Q: The target is a stress-response A/B barrel domain-containing protein.

Target sequence: MADRVHRVTMFKLPNPAAQQKLIDAYKTVDATNQKDGKPYILSLAVGVAEEDPRAQGYTVVCKTEFASMDDLKYYDESCAAHKNLKATAKELGVEGIMTVFFKPQLLGSSA

Starting minibinder: SNELKARYRKEFIELFKAGDWGGMLEVSKKVNAYQDAHPDEAVPLFEPAAKGLKDASEYAKKNPGDKTAVEAVKEMKKLVNKEIDKLL

Predicted starting complex, target first:
Amino acid sequence: MADRVHRVTMFKLPNPAAQQKLIDAYKTVDATNQKDGKPYILSLAVGVAEEDPRAQGYTVVCKTEFASMDDLKYYDESCAAHKNLKATAKELGVEGIMTVFFKPQLLGSSA
Amino acid sequence: SNELKARYRKEFIELFKAGDWGGMLEVSKKVNAYQDAHPDEAVPLFEPAAKGLKDASEYAKKNPGDKTAVEAVKEMKKLVNKEIDKLL
């Protein structure tokens, strides 16, 4: 069973209308992503950060999951849906971005 | 080099604190030229440049005849957009 690669991007985006535009752009990524004509992003969760003093100005978070490092590299370098997201983000007044990716050492279950 | 990137960041932050639009324009030109020559390298300037871009844009809307501020907005926008391409 192949482990997924997880990717998290967090945005400092203070304007609430811009936050919604970014979320809508991520909905388009979810609807249109393809590699060799097939959807390849296995999971996409995007949302506005809930109010919390630890948020340090981050206001939107997107978490994606990929089947492999090759698919993550494709997202980073070749994916047309992702390129369109970048074009949108350039017009929104983003003040900070942090992106990390990882292979989970634990997928803890429910409770 | 990492030393050069750190120098650009320090210079930009000092010029931003001083409100020196002309200095910020010139540093932004240097950073943009560096990024064009080294497309695989990030320069740690995104947050200072995004804040500078916001302030310069607000100023330039009120002062459209200040050509230096207008040019600084354009140059900082290029810088920020290149960093978005790398970080997002």
């Amino acid at each position: 069973m192949a482990d997924r690669v997880h990717r998290v991007t967090m945005f400092k985006l203070p304007n609430p209308a811009a936050q919604q535009k970014l979320i809508d752009a991520y909905k388009t990524v979810d609807a249109t992503n393809q590699k060799d004509g097939k959807p390849y992003i296995l999971s996409l969760a995007v949302g506005v950060a809930e109010e919390d003093p630890r948020a340090q100005g981050y206001t939107v978070v997107c978490k994606t999951e990929f089947a492999s490092m090759d698919d993550l590299k494709y997202y980073d370098e070749s994916c047309a849906a992702h390129k369109n997201l970048k074009a949108t983000a350039k017009e929104l007044g983003v003040e900070g971005i942090m992106t990390v990716f990882f292979k989970p050492q634990l997928l803890g279950s429910s409770a | 080099s990492n030393e050069l990137k750190a120098r650009y960041r320090k210079e930009f932050i000092e010029l931003f604190k001083a409100g020196d639009w002309g200095g910020m324009l010139e540093v932004s030109k240097k950073v943009n030229a560096y990024q064009d020559a080294h497309p695989d390298e990030a320069v740690p300037l995104f947050e200072p440049a995004a804040k500078g871009l916001k302030d310069a844009s607000e100023y330039a809307k009120k002062n459209p005849g200040d050509k230096t501020a207008v040019e600084a907005v354009k140059e900082m926008k290029k810088l920020v957009n290149k960093e978005i391409d790398k970080l997002l």

A: All structures and binding changes here are computational predictions, unconfirmed by measurement.

Q: What does F46Y/L88M do? Binder Phe46 rests on target Val94, Glu95, Gly96 and Ile97. The binder's last residue, Leu88, nestles against target Phe11, Leu85 and Lys86, its backbone hydrogen-bonding to Arg7 and His82.

A: The variant is predicted to bind more weakly, so the starting design remains the reference. Met88 adds contacts with target Ala89 and Ile97. Tyr46 hydrogen-bonds to the Val94 backbone but leaves Ile97, and binder Glu47 and Lys77 lose contacts. The new hydrogen bond may not repay the lost packing, though either substitution could be responsible.

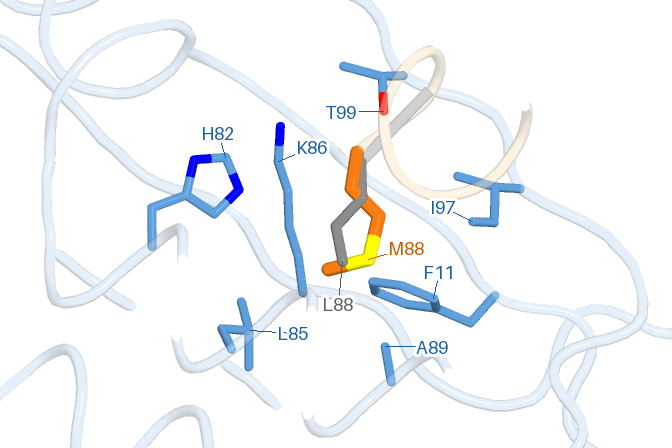
L88M is shown with the old side chain in gray, the new in orange, and target residues, including Phe11, Leu85 and Lys86, in blue. In every panel, a dashed line is a polar contact in that particular model; the description keeps to bonds found in a majority of the models.

Q: And K61E/V73A? Binder Lys61, in helix 3, and Val73, in helix 4, have no steady contact with the target.

A: This is predicted to be advantageous and becomes the reference. Neither new residue engages the target, so contacts don't explain the gain. An effect on the binder's own helices is possible, since alanine suits a helix better than valine.

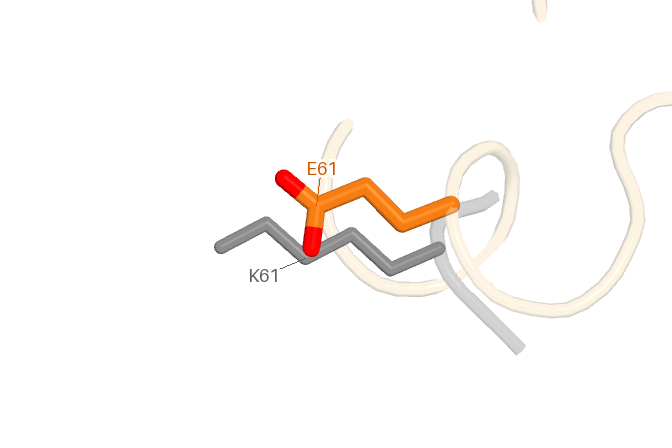
K61E is shown, with no target residue near enough to draw.

Q: What about G19K/E71N, at a binder loop and a helix 4 position that are both off the interface?

A: The pair is predicted to be tolerated, with about the same result, and the reference stays. The new side chains also make no lasting target contact.

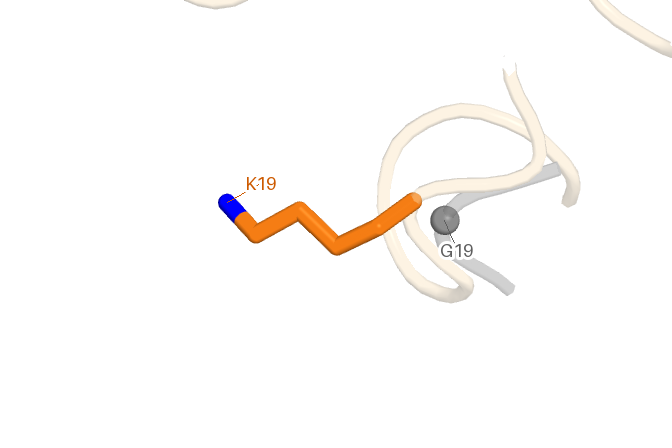
G19K appears without target residues, as none lies close.

Q: V27L/Y34R changes binder Val27 and Tyr34, both in helix 2 and clear of the target. How does it fare?

A: It is inferior by the score and is dropped. Leu27 and Arg34 stay clear too, so the interface offers no explanation.

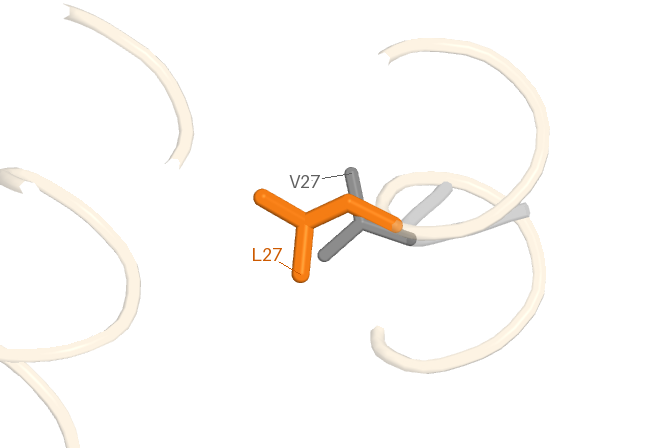
V27L is drawn with no target residue in range.

Q: Next is D85N/L87F. Binder Asp85 forms a salt bridge with target Lys90 and a backbone hydrogen bond with Lys86. Binder Leu87 lies against target Ile97, its backbone bonding to Thr99.

A: These substitutions are expected to reduce affinity. Phe87 preserves the leucine's contacts, while Asn85 keeps the backbone bond but turns the salt bridge into a neutral hydrogen bond. Losing a negative charge beside two target lysines is a plausible cost, though the bulkier Phe87 may contribute.

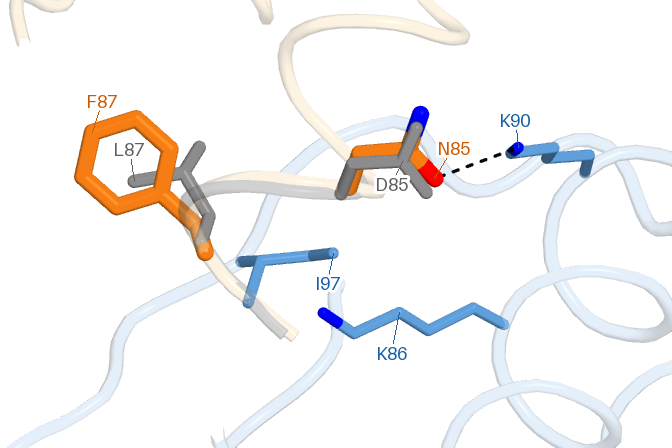
L87F and D85N are shown with target Lys86, Lys90 and Ile97.

Q: What happens with D85W/L88W, replacing the binder's partner for target Lys90 and the leucine beside target Phe11?

A: Predicted binding is far weaker, and the binder cannot be placed on the target with confidence. Two large rings may overcrowd this end while removing the salt bridge, but that is only an inference.

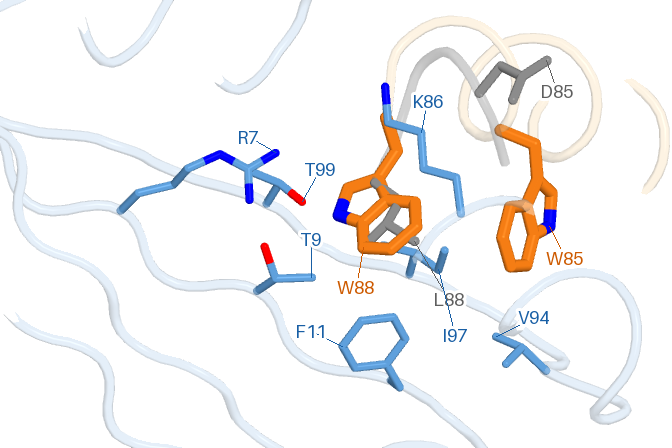
L88W and D85W are shown near target Arg7, Phe11, Lys86 and Ile97.

Q: And Y34R/Q35M? Neither binder Tyr34 nor its helix 2 neighbor Gln35 holds a target contact.

A: The variant is superior by the score and becomes the reference, keeping K61E/V73A. The new residues don't engage the target, but the interface shifts. Binder Val43 meets target Met98, binder Lys51 meets target Glu95, and binder Lys5 approaches the like-charged target Lys12. Binder Glu47 leaves target Gly96, and binder Ile84 leaves target Ala89. The effect is presumably indirect, and since Y34R also appeared in an inferior variant, it may depend on its partner.

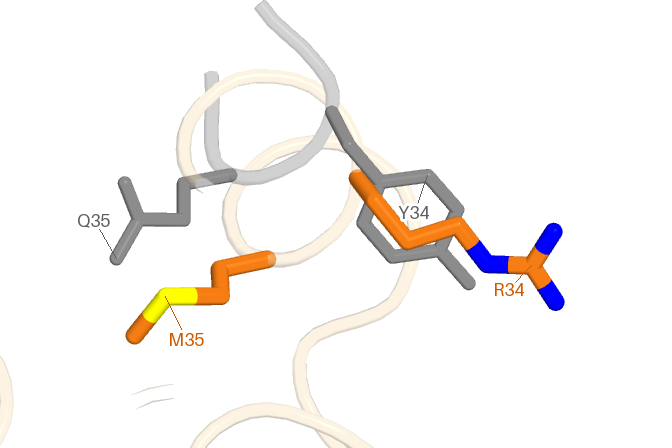
Y34R and Q35M are shown with the old binder laid onto the new pose and no target residue nearby.

Q: V43W/F46I alters binder helix 3, where Val43 touches target Met98 and Phe46 covers target Val94 through Ile97. What follows?

A: It is predicted to be severely damaging. Trp43 still reaches Met98, but Ile46 only grazes Glu95, Gly96 and Ile97. A flat ring probably lies over the exposed backbone at glycine better than a branched side chain can.

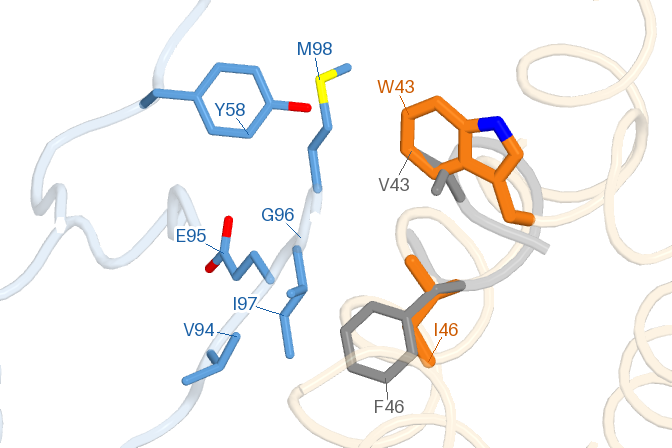
F46I and V43W are shown against target Val94 through Met98.

Q: How about V43L/F46A, at those same two binder positions?

A: Affinity is expected to fall sharply. Leu43 keeps the contact with target Met98, whereas Ala46 merely brushes Glu95. Position 46 again loses its packing, making it the likelier cause, although neither variant changes it alone.

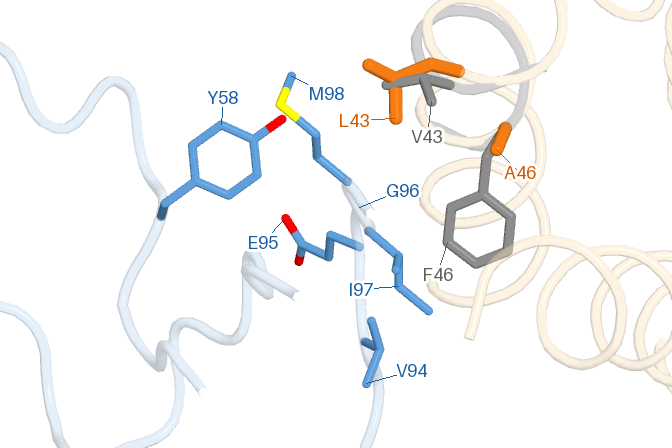
F46A and V43L are shown with target Glu95, Gly96, Ile97 and Met98.

Q: What of N2A/V27L? Binder Asn2, in helix 1, and Val27 both sit outside the interface.

A: The score is essentially unchanged, and the reference stands. Neither replacement contacts the target. V27L is tolerated in this setting, so it is not invariably harmful.

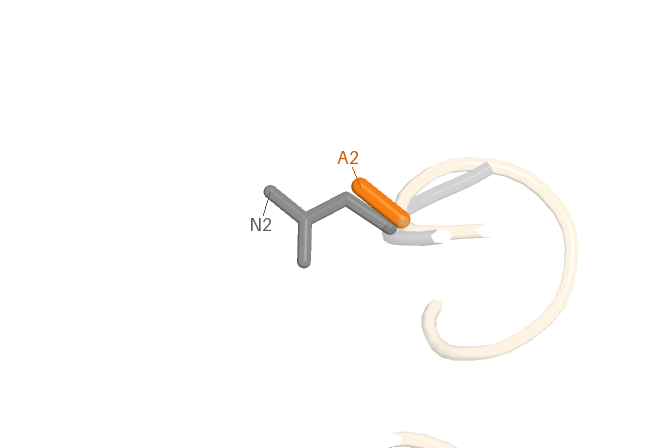
N2A is shown, too far from the target for any of its residues to appear.

Q: And K30E/P48I, at binder positions in helices 2 and 3 that lack steady target contacts?

A: This is predicted to be neutral and isn't carried forward. The new residues gain no partners. Binder Lys5 moves away from target Lys12, and binder Lys51 from target Glu95, suggesting that these contacts are minor or offset each other.

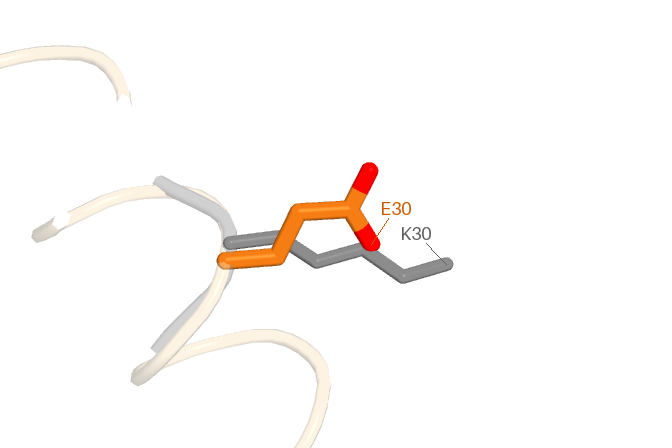
K30E is pictured with no target residue close by.

Q: In the reference, binder Lys77 forms a salt bridge with target Glu91, and Leu88 still sits against target Phe11 and Leu85. What does K77F/L88R do?

A: It is far inferior by the score, and no reliable bound arrangement emerges. Phenylalanine cannot form the salt bridge, and arginine would bring positive charge into a hydrophobic site flanked by target Arg7 and Lys86. Either could be costly.

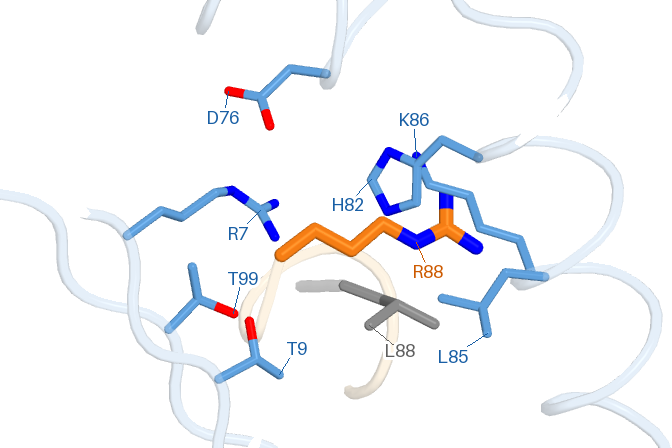
L88R is shown on the earlier design's pose, near target Arg7, His82, Leu85 and Lys86.

Q: E47L/L88V replaces that leucine along with binder Glu47, which leans on target Lys12 and forms a salt bridge with it. What is the result?

A: Weaker binding is predicted. Leu47 leaves Lys12 for target Glu95, which gains a salt bridge with binder Lys51 but loses one with Lys54, along with its Ala50 contact. Val88 keeps the backbone bonds but trades target Leu85 for Ile97. The missing Lys12 pairing and the shorter reach at 88 may both matter.

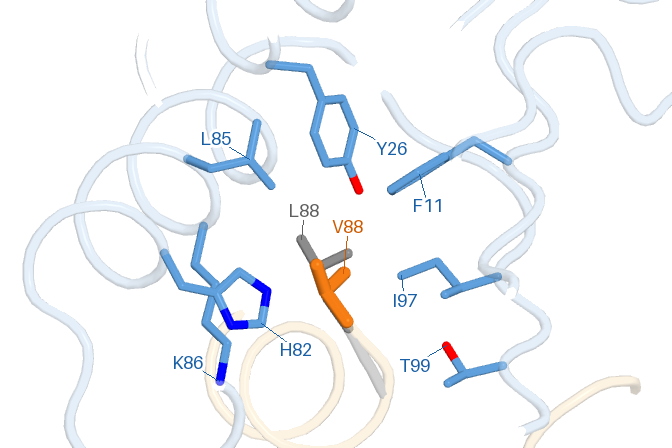
L88V is shown among target Phe11, Leu85, Lys86 and Ile97.

Q: What about F46H/E47D, changing the binder's ring over target Val94 through Ile97 and its partner for target Lys12?

A: A large loss of affinity is expected. His46 touches Gly96 and Ile97 and hydrogen-bonds to the Ile97 backbone, but gives up Val94 and Glu95. Asp47 retains the salt bridge without the packing, and binder Val43 leaves target Met98. As with Tyr46, a hydrogen bond seems a poor exchange for nonpolar coverage.

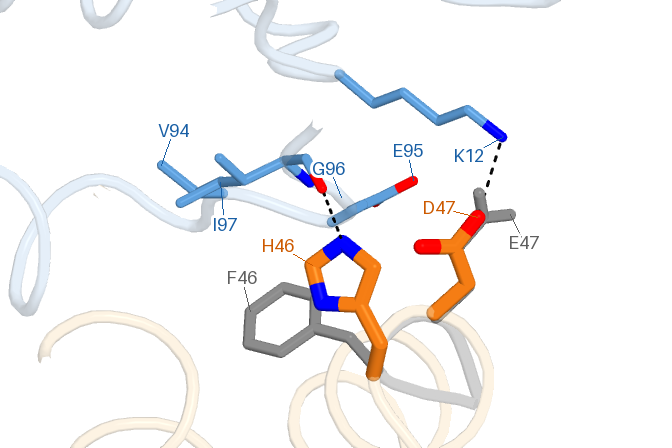
F46H and E47D are shown with target Lys12 and Val94 through Ile97.

Q: And E47P/A73V? Binder Glu47 pairs with target Lys12, while Ala73, which has no target contact, reverts to valine.

A: The prediction is for much weaker binding. Pro47 loses Lys12 and scarcely reaches target Glu95, and Val73 contacts nothing on the target. Binder Val43 and Lys54 also lose their partners. Proline removes the charge and may distort helix 3, though the reversion could share the blame.

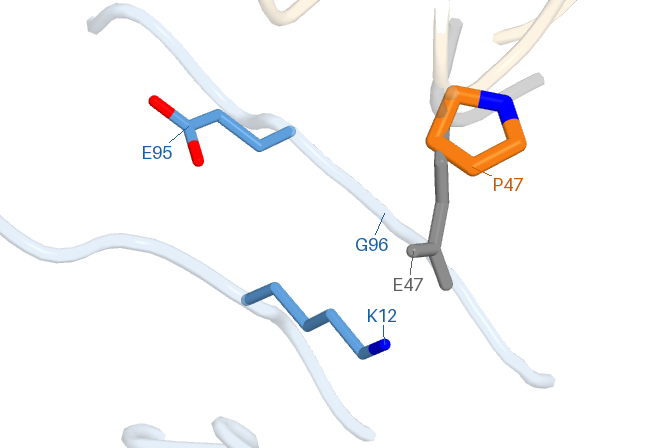
E47P is shown beside target Lys12, Glu95 and Gly96.

Q: How does D85E/L88F fare? Binder Asp85 bonds to target Lys86 and Lys90, and Leu88 combines its packing with backbone bonds to target Arg7 and His82.

A: It is predicted to be damaging. Glu85 forms salt bridges with both lysines, and Phe88 extends its packing to target Tyr26, His82 and Ala89. However, the backbone bonds to Lys86 and His82 disappear. The larger side chains may displace the binder's tail, so more contacts need not mean a better fit.

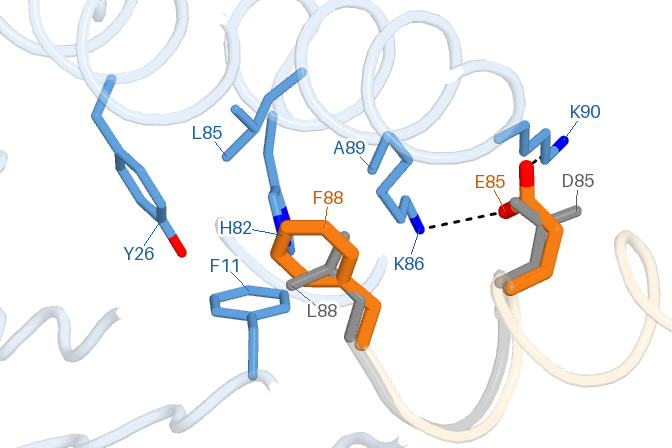
L88F and D85E are shown with target Phe11, Tyr26, His82, Lys86 and Lys90.

Q: What does K77H/I84F do? In binder helix 4, Lys77 pairs with target Glu91, and Ile84 sits against target Lys90 and Ile97.

A: The variant is predicted to bind far more weakly. Phe84 adds target Ala89 and Val94, but His77 makes only glancing contact with Lys90 and Glu91. Shorter and mostly uncharged, histidine loses the salt bridge, which may explain the drop, though the ring at 84 could also strain the fit.

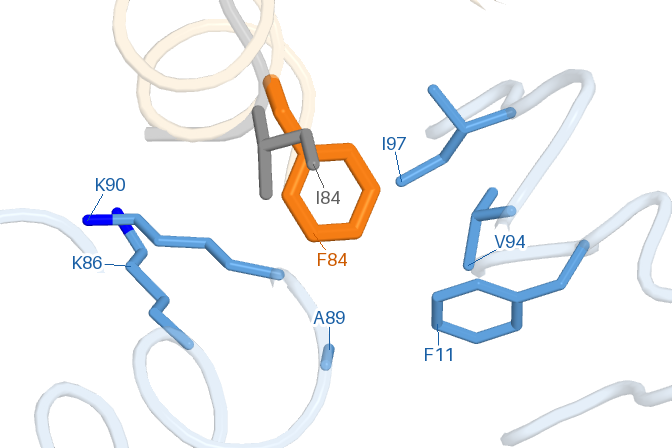
I84F is shown with target Ala89, Lys90, Val94 and Ile97.

Q: Which design is best overall?

A: The reference carrying Y34R/Q35M/K61E/V73A is far superior to the start by the score, and its interface is predicted with confidence. None of its substitutions steadily touches the target.

Final sequence: SNELKARYRKEFIELFKAGDWGGMLEVSKKVNARMDAHPDEAVPLFEPAAKGLKDASEYAEKNPGDKTAVEAAKEMKKLVNKEIDKLL

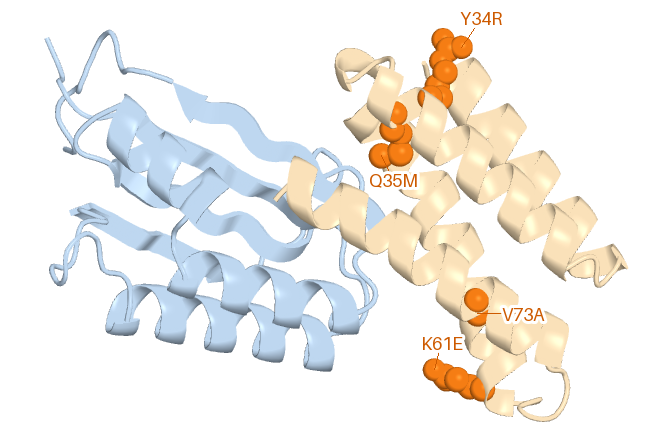
The final complex shows the target in pale blue, the binder in pale orange, and the changed side chains as orange spheres.

Q: What does this target want from a binder?

A: The predictions favor two hydrophobic anchors: binder Phe46 across target Val94 through Ile97, and a terminal Leu88 against target Phe11, Leu85 and Lys86, its backbone bonded to Arg7 and His82. Aliphatic side chains at binder 43, 84 and 87 add packing on target Met98 and Ile97.

Around these, they favor complementary charges: binder Glu47 for target Lys12, Asp85 for target Lys90, Lys77 for target Glu91, and Lys54 for target Glu95.

They disfavor smaller or more polar residues at binder 46, bulkier, shorter or charged ones at 88, proline at 47, and removing the salt bridges at 47, 77 and 85. Because the substitutions come in pairs, these individual preferences are inferences. The predicted gains come from keeping the interface residues and varying the helices that support them.